Q: The target is a Sphingomonadales ribosomal protein bS18-alanine N-acetyltransferase, or one domain of it: MTEAFSPEFGESWNENQCRSMLSLPGTKLILAQTNQDYCGFIISRTVLDEEELLMIAVSPGYQKKGLGRILLKKLIENARNRGITSIFLEVRSTNKAQILYGKFGFQKIGFRKAYYTGNDAQKFDAISYRLDL

The starting binder is a nanobody, numbered sequentially like the target: QVQLVESGGGLVQAGGSLRLSCGASGTILFIIIMGWYRQASGKQRELVASIFSNGITNYADSVKGRFTISRDNAKNTVYLQMNSLKPEDTAVYYCKAYTTRGMTLNSYWGQGTQVTVSS

Predicted structure:
Amino acid sequence: MTEAFSPEFGESWNENQCRSMLSLPGTKLILAQTNQDYCGFIISRTVLDEEELLMIAVSPGYQKKGLGRILLKKLIENARNRGITSIFLEVRSTNKAQILYGKFGFQKIGFRKAYYTGNDAQKFDAISYRLDL
Amino acid sequence: QVQLVESGGGLVQAGGSLRLSCGASGTILFIIIMGWYRQASGKQRELVASIFSNGITNYADSVKGRFTISRDNAKNTVYLQMNSLKPEDTAVYYCKAYTTRGMTLNSYWGQGTQVTVSS
Repeated sequence: MTEAFSPEFGESWNENQCRSMLSLPGTKLILAQTNQDYCGFIISRTVLDEEELLMIAVSPGYQKKGLGRILLKKLIENARNRGITSIFLEVRSTNKAQILYGKFGFQKIGFRKAYYTGNDAQKFDAISYRLDL
Repeated sequence: QVQLVESGGGLVQAGGSLRLSCGASGTILFIIIMGWYRQASGKQRELVASIFSNGITNYADSVKGRFTISRDNAKNTVYLQMNSLKPEDTAVYYCKAYTTRGMTLNSYWGQGTQVTVSS
């Protein structure tokens, strides 16, 4: 998850922003590793009975091997065990992870149109999803 | 791009100590994990220790209690304090950093530094 309204803060967080995110109350890390390598992770944040998926990252060698699905399944199981009632996330409309989220039953609940007028500005839209647990 | 430079390797007698350092430079990125791997002659590279940006550590069973990993996030530097060294710790030690951009977890290797433990 990145900031929805600023391209300079979008998918490219600086070191201080990432450290601050990991230090927030309710922040959790789910990590995927093999014997000798770290292959991916999820960062999420709990507020009351809601969980927000903030970031999911998978190494290139594992992106087509179902690791994203495994990580998301772990998040969902963990959230249910903690009594979480819904999981939320936001992605750019071009993000291929939407296929994965759809397979888990995440439903589109919102849409934000981002509009740029600069010469080199890219348009992107943000889509919000929710999974009821 | 991230560049990693290791230092601190060398020759040491069994029972001795060494401190390895690895500095990261290049494009400003979030480095979520830094770690040390080693490769003895004729063997596969193996994880020795790793440390997350929030301080959580992981160690190979063979080094627990003898090695300590730490990091200085302000300097993007990771250290490996190696105590009670044994001949089987002889290897080339490589620094590795894991970074994120978008939904991709990338990693970068250093060039390695030789550690030799004499009996």

Where do they meet?

A: CDR1 lies against the target's helix residues E15, C18 and L22. CDR2 and the framework gather around target Y38, while CDR3 pairs backbone to backbone with target V58. Every structure and outcome here is predicted, not measured.

Q: What does the binder change S53I do? This CDR2 serine only grazes target L22.

A: The variant is predicted to bind more tightly and becomes the baseline. I53 packs against target E15, probably because the longer, nonpolar side chain can reach the carbon stem of the glutamate.

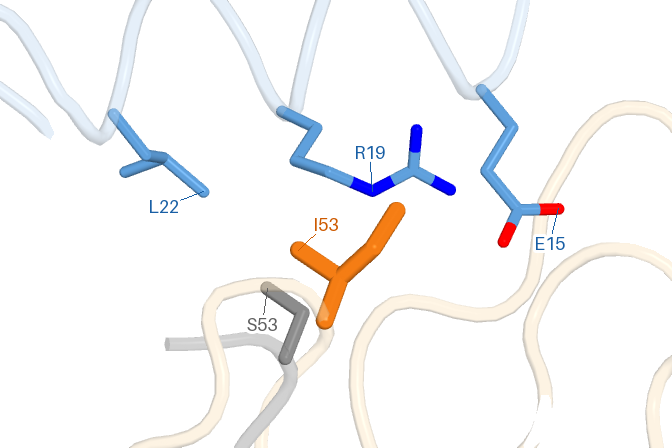
S53I near target E15, R19 and L22, with the old side chain gray, the new one orange and target residues blue. Dashes in these pictures mark polar contacts in a single prediction; the discussion ignores those that don't recur across predictions.

Q: And M103G in CDR3? The methionine rests on target A97, and its backbone bonds to V58.

A: Predicted binding is about the same, so the baseline stays. G103 loses the A97 packing but keeps the backbone bond, suggesting that the methionine side chain contributes little.

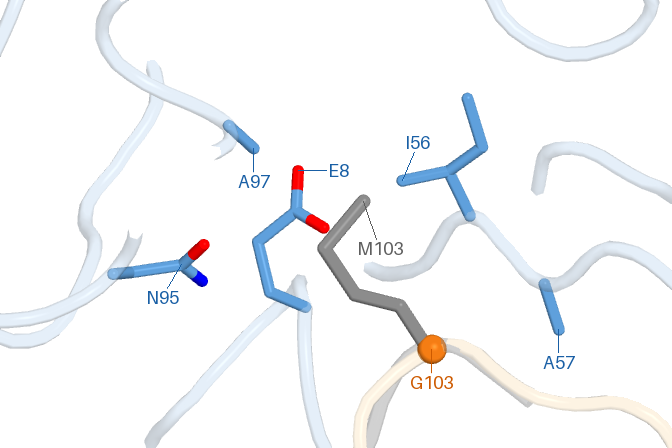
M103G beside target I56, A57, N95 and A97.

Q: What about N54G/M103G? In CDR2, N54 leans on target L22.

A: Again the model sees little difference, and neither change is kept. G54 just brushes target L22 and S23, and G103 retains its backbone bond. Both old side chains seem dispensable.

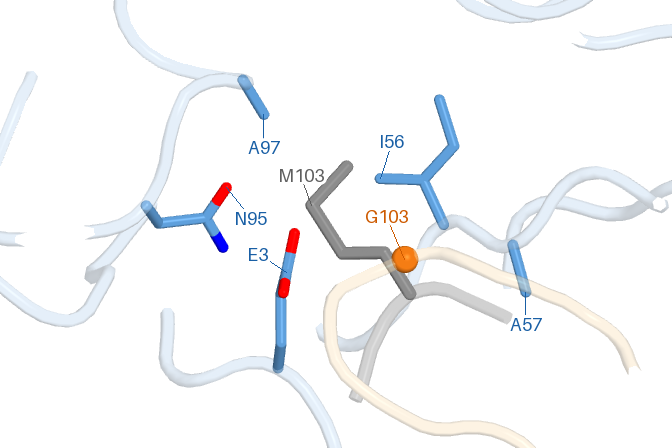
M103G with target I56, N95 and A97.

Q: How does S50I/N58G/L105Q fare? Binder S50 and N58 hydrogen-bond to target Y38. L105 nestles against target C39, F41, A57 and V58, also bonding to the V58 backbone.

A: It is far less likely to bind, by the model, with no reliable placement on the target, and is dropped. Removing two hydrogen-bonding side chains and putting a polar one into a nonpolar patch could each hurt, but the effects can't be separated.

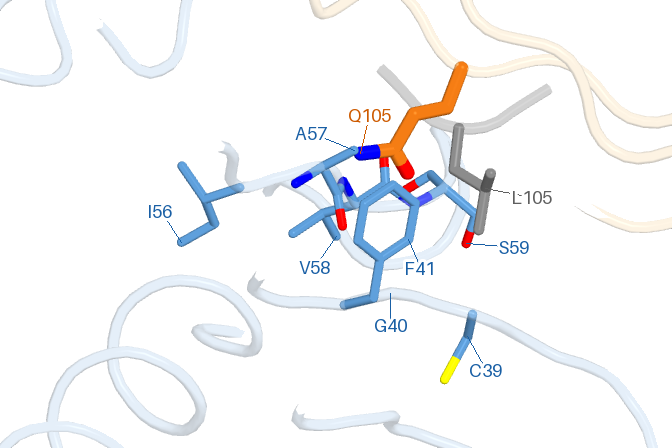
L105Q, laid onto the earlier design's pose, among target C39, F41, A57 and V58.

Q: And S50N/Y98F/L105F? S50 and L105 sit as before, while Y98 in CDR3 hydrogen-bonds to target D37 and lies against Y38.

A: The model rates binding far less likely and finds no convincing arrangement, so the baseline stands. Larger side chains at 50 or 105 may crowd the interface, though no single change can be blamed.

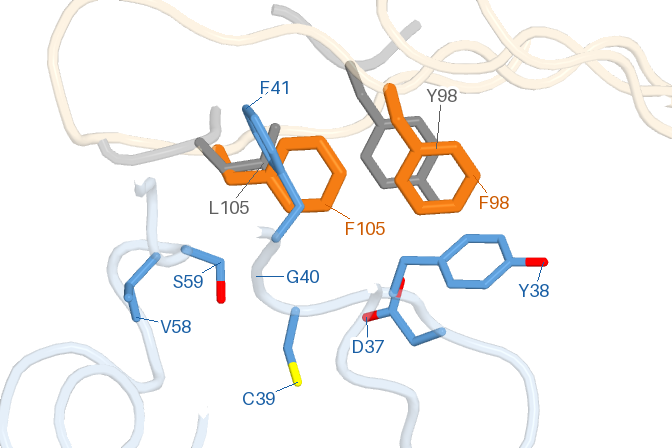
L105F and Y98F near target D37, Y38, F41 and V58.

Q: What happens with F30I/N54W/M103F? F30 in CDR1 touches target E15 and C18, N54 touches L22, and M103 touches A97 and V58.

A: Tighter binding is predicted, and all three changes enter the baseline. I30 has no consistent contact, but W54 reaches target L24 and I43. F103 keeps the backbone bond and spreads over target I56, V58, Q63, K96 and A97. The aromatic rings plausibly bury more nonpolar surface, though the credit is shared.

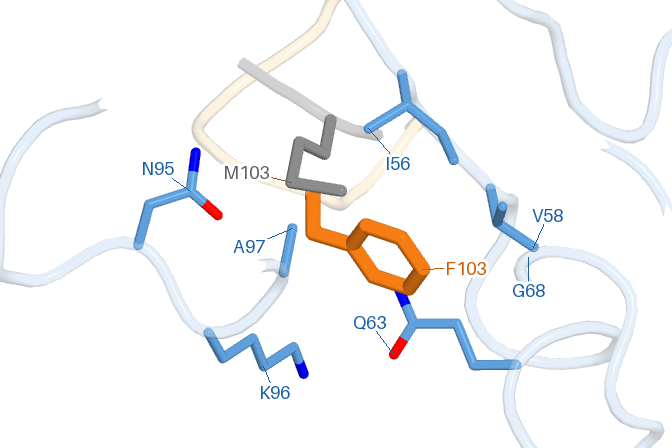
M103F among target I56, V58, Q63, K96 and A97.

Q: What about F103G/L105N? F103 has those contacts, and L105 covers target F41, A57 and V58.

A: This variant is far less likely to bind, by the model, which cannot settle on a complex. It is discarded. Glycine was tolerated at 103 earlier, so suspicion falls on the polar asparagine at 105, although removing the phenyl ring may also matter.

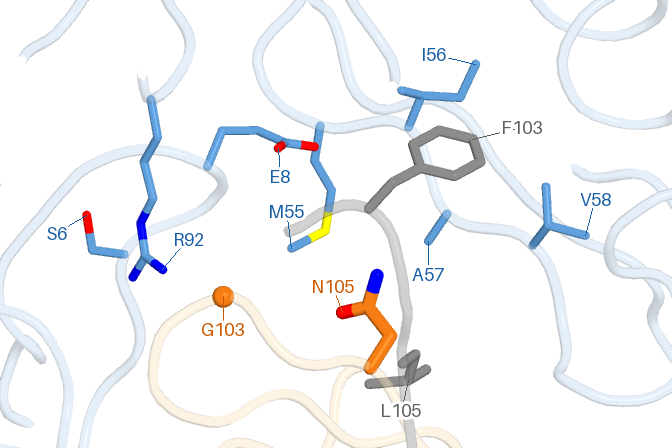
L105N and F103G near target M55, I56, A57 and V58.

Q: And I32W/T100V/F103S? I32 in CDR1 and T100 in CDR3 both touch target F41 and M55, with T100 also on A57. F103 still spans I56 to A97.

A: The variant is predicted to bind more tightly and takes over as baseline. W32 adds target F9, G10, C18 and I43 to that position's contacts. V100 keeps threonine's partners, which suit a nonpolar side chain. S103 retains the V58 bond and hydrogen-bonds to target N95 and the I56 backbone. Broader packing by tryptophan is a plausible contributor, but it isn't isolated.

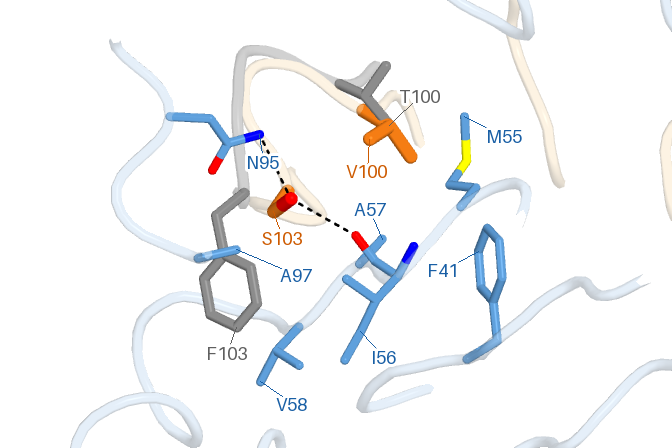
F103S and T100V with target F41, M55, I56, A57 and N95.

Q: What does I30W/S103A do? I30 now touches target G10, E15 and C18, and S103 has those hydrogen bonds.

A: Predicted binding is weaker, so neither is kept. W30 touches only target C18, and A103 keeps only the V58 backbone bond. Either a poorly fitting ring or the missing hydroxyl could be responsible.

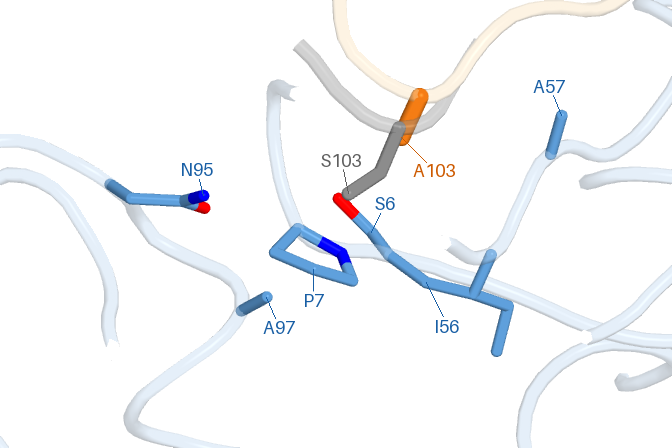
S103A beside target I56, A57, N95 and A97.

Q: How about W32Q/S50R/I53E? W32 covers the patch around target F41, I43 and M55, and S50 bonds to Y38. I53 touches E15, with a backbone bond to R19.

A: Binding becomes far less likely, by the model, with no dependable pose, and the baseline holds. Each change has a possible cost: glutamine gives up aromatic packing, arginine adds bulk by target Y38, and glutamate brings like charge near target E15.

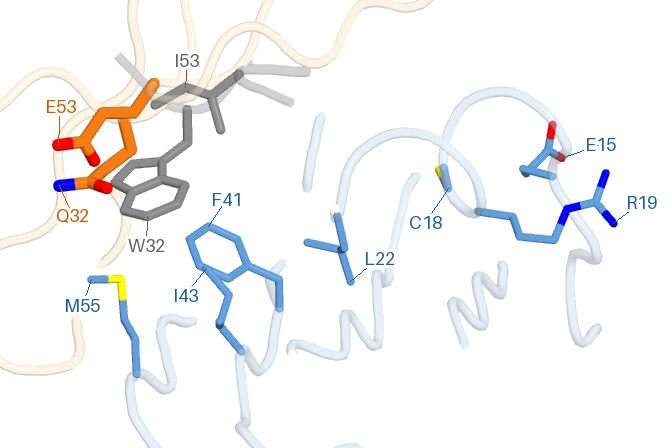
W32Q and I53E near target E15, R19, F41, I43 and M55.

Q: And S50G/Y98F? Both old residues lie against target Y38, with S50 hydrogen-bonding to it and Y98 to D37.

A: The pair is predicted to bind more tightly and joins the baseline. G50 bonds to target Y38 through its backbone, and F98 keeps the ring packing. Binder Y37, in the framework, now hydrogen-bonds to target D37. Shedding two hydroxyls may let this face settle more snugly, with other groups supplying the bonds.

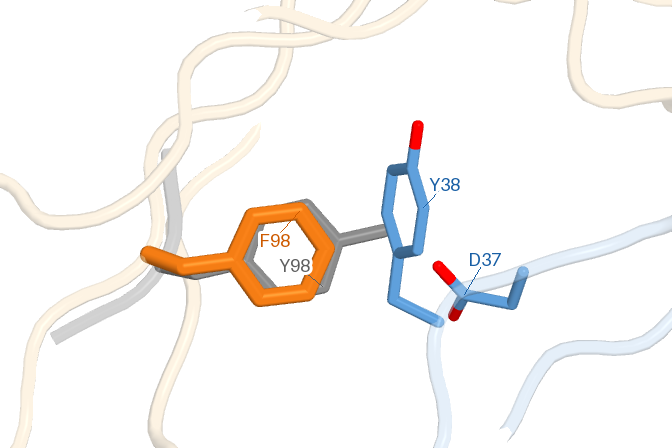
Y98F beside target D37 and Y38.

Q: What about S103A alone? The serine touches target I56 and bonds to N95 and the V58 backbone.

A: The prediction is essentially unchanged, and serine stays. A103 keeps just the backbone bond, so the hydroxyl appears optional. That points to I30W as the likelier cost in the earlier pair, although the baseline has since changed.

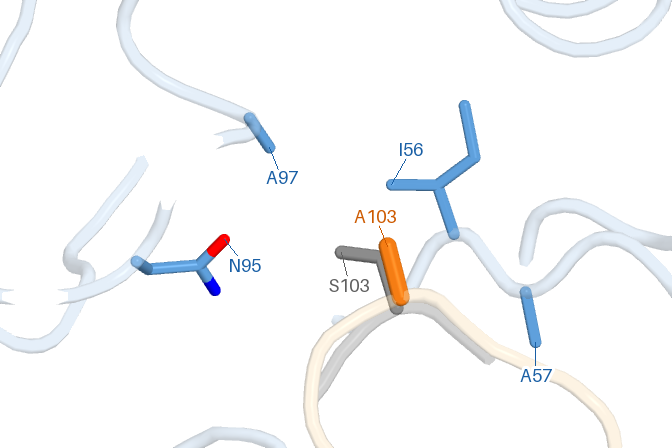
S103A with target I56, N95 and A97.

Q: And I28S/W32Y/N58E? I28 has no lasting contact, W32 now touches target F5, L22, I43 and M55, and binder N58 bonds to target Q33 and Y38.

A: This one is predicted to bind more weakly and is set aside. S28 stays clear of the target, Y32 reaches only M55, and E58 merely skims L31, Q33 and Y38. Reduced packing at 32 and lost hydrogen bonds at 58 are both plausible causes.

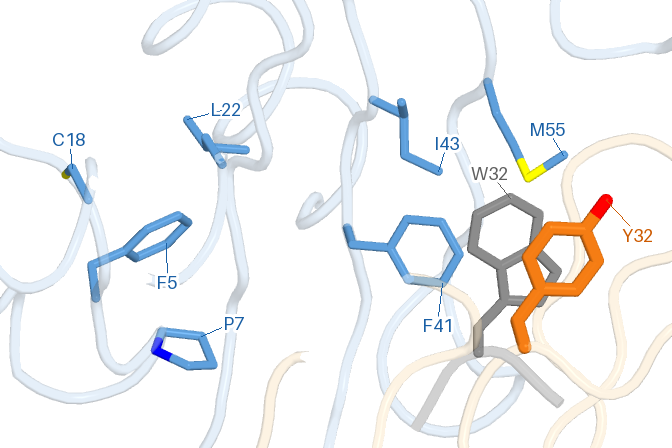
W32Y among target F5, L22, I43 and M55.

Q: What does G50Q do? The glycine's backbone bonds to target Y38.

A: By the model, binding is far less likely, with no trustworthy pose, so glycine remains. This single change suggests there is little room beside target Y38, consistent with the variants carrying isoleucine, asparagine or arginine here.

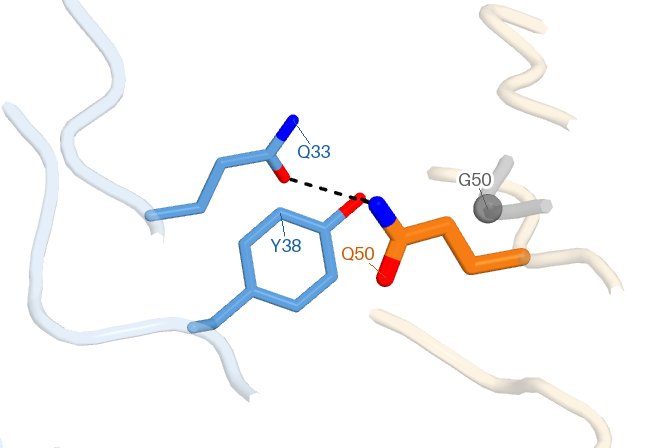
G50Q near target Q33 and Y38.

Q: And I33F/R101K/S103H? Binder I33 packs against target Y38 and F41, R101 has no regular partner, and S103 touches I56 and bonds to V58 and N95.

A: Much weaker binding is predicted, and the baseline is retained. F33 keeps Y38 but loses F41, K101 remains unengaged, and H103 keeps serine's bonds while adding contact with A97. Binder L47 and N58 lose bonds to target N35 and Q33, so the larger F33 may disturb that face, but the contacts don't fully explain so large a drop.

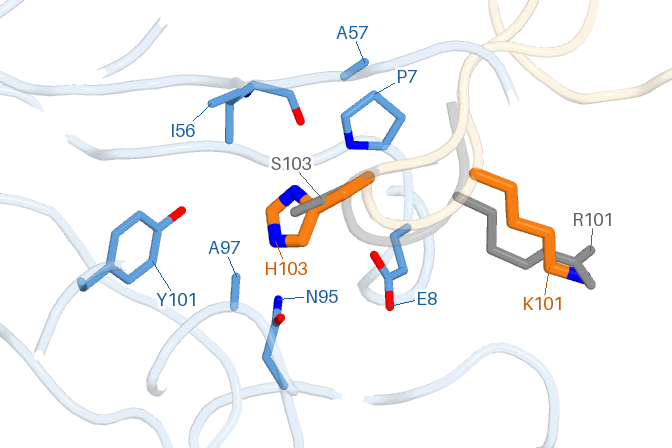
S103H and R101K near target E8, I56, N95 and A97.

Q: Which design is best overall?

A: The baseline reached with S50G/Y98F, which is predicted to bind far more tightly than the start and has a confidently modelled interface. It carries F30I/I32W/S50G/S53I/N54W/Y98F/T100V/M103S: QVQLVESGGGLVQAGGSLRLSCGASGTILIIWIMGWYRQASGKQRELVAGIFIWGITNYADSVKGRFTISRDNAKNTVYLQMNSLKPEDTAVYYCKAFTVRGSTLNSYWGQGTQVTVSS

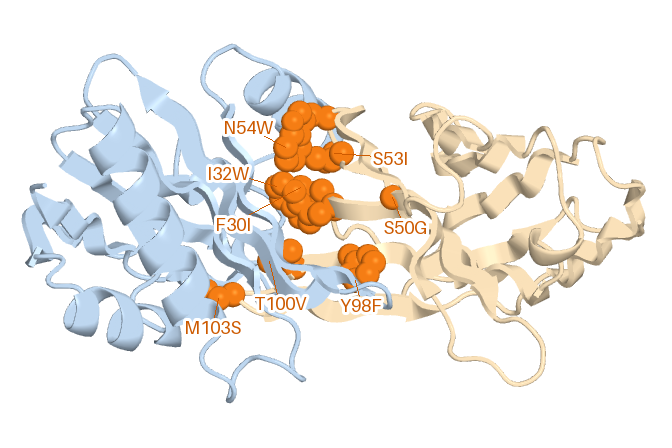
The whole final complex, with the target pale blue, the binder pale orange and side chains that differ from the start as orange spheres.

Q: What does this target want from a binder?

A: The predictions favor a close fit around target Y38: glycine at binder position 50, isoleucine at 33, phenylalanine at 98 and a hydrogen-bonding asparagine at 58, with binder Y37 and K96 engaging target D37.

They also favor nonpolar cover elsewhere: tryptophans at 32 and 54 over target L22 and I43, isoleucine at 53 against E15, valine at 100 on M55 and A57, and leucine at 105 on F41 and A57. Binder positions 103 and 105 should keep their backbone pairing with target V58, though the side chain at 103 can be small.

Avoid anything larger than serine at 50, and be wary of replacing L105 or W32, or of putting tryptophan at 30. Most of these preferences come from combined changes, so the firmest are isoleucine over serine at 53, tolerance of small residues at 103, and glycine over glutamine at 50.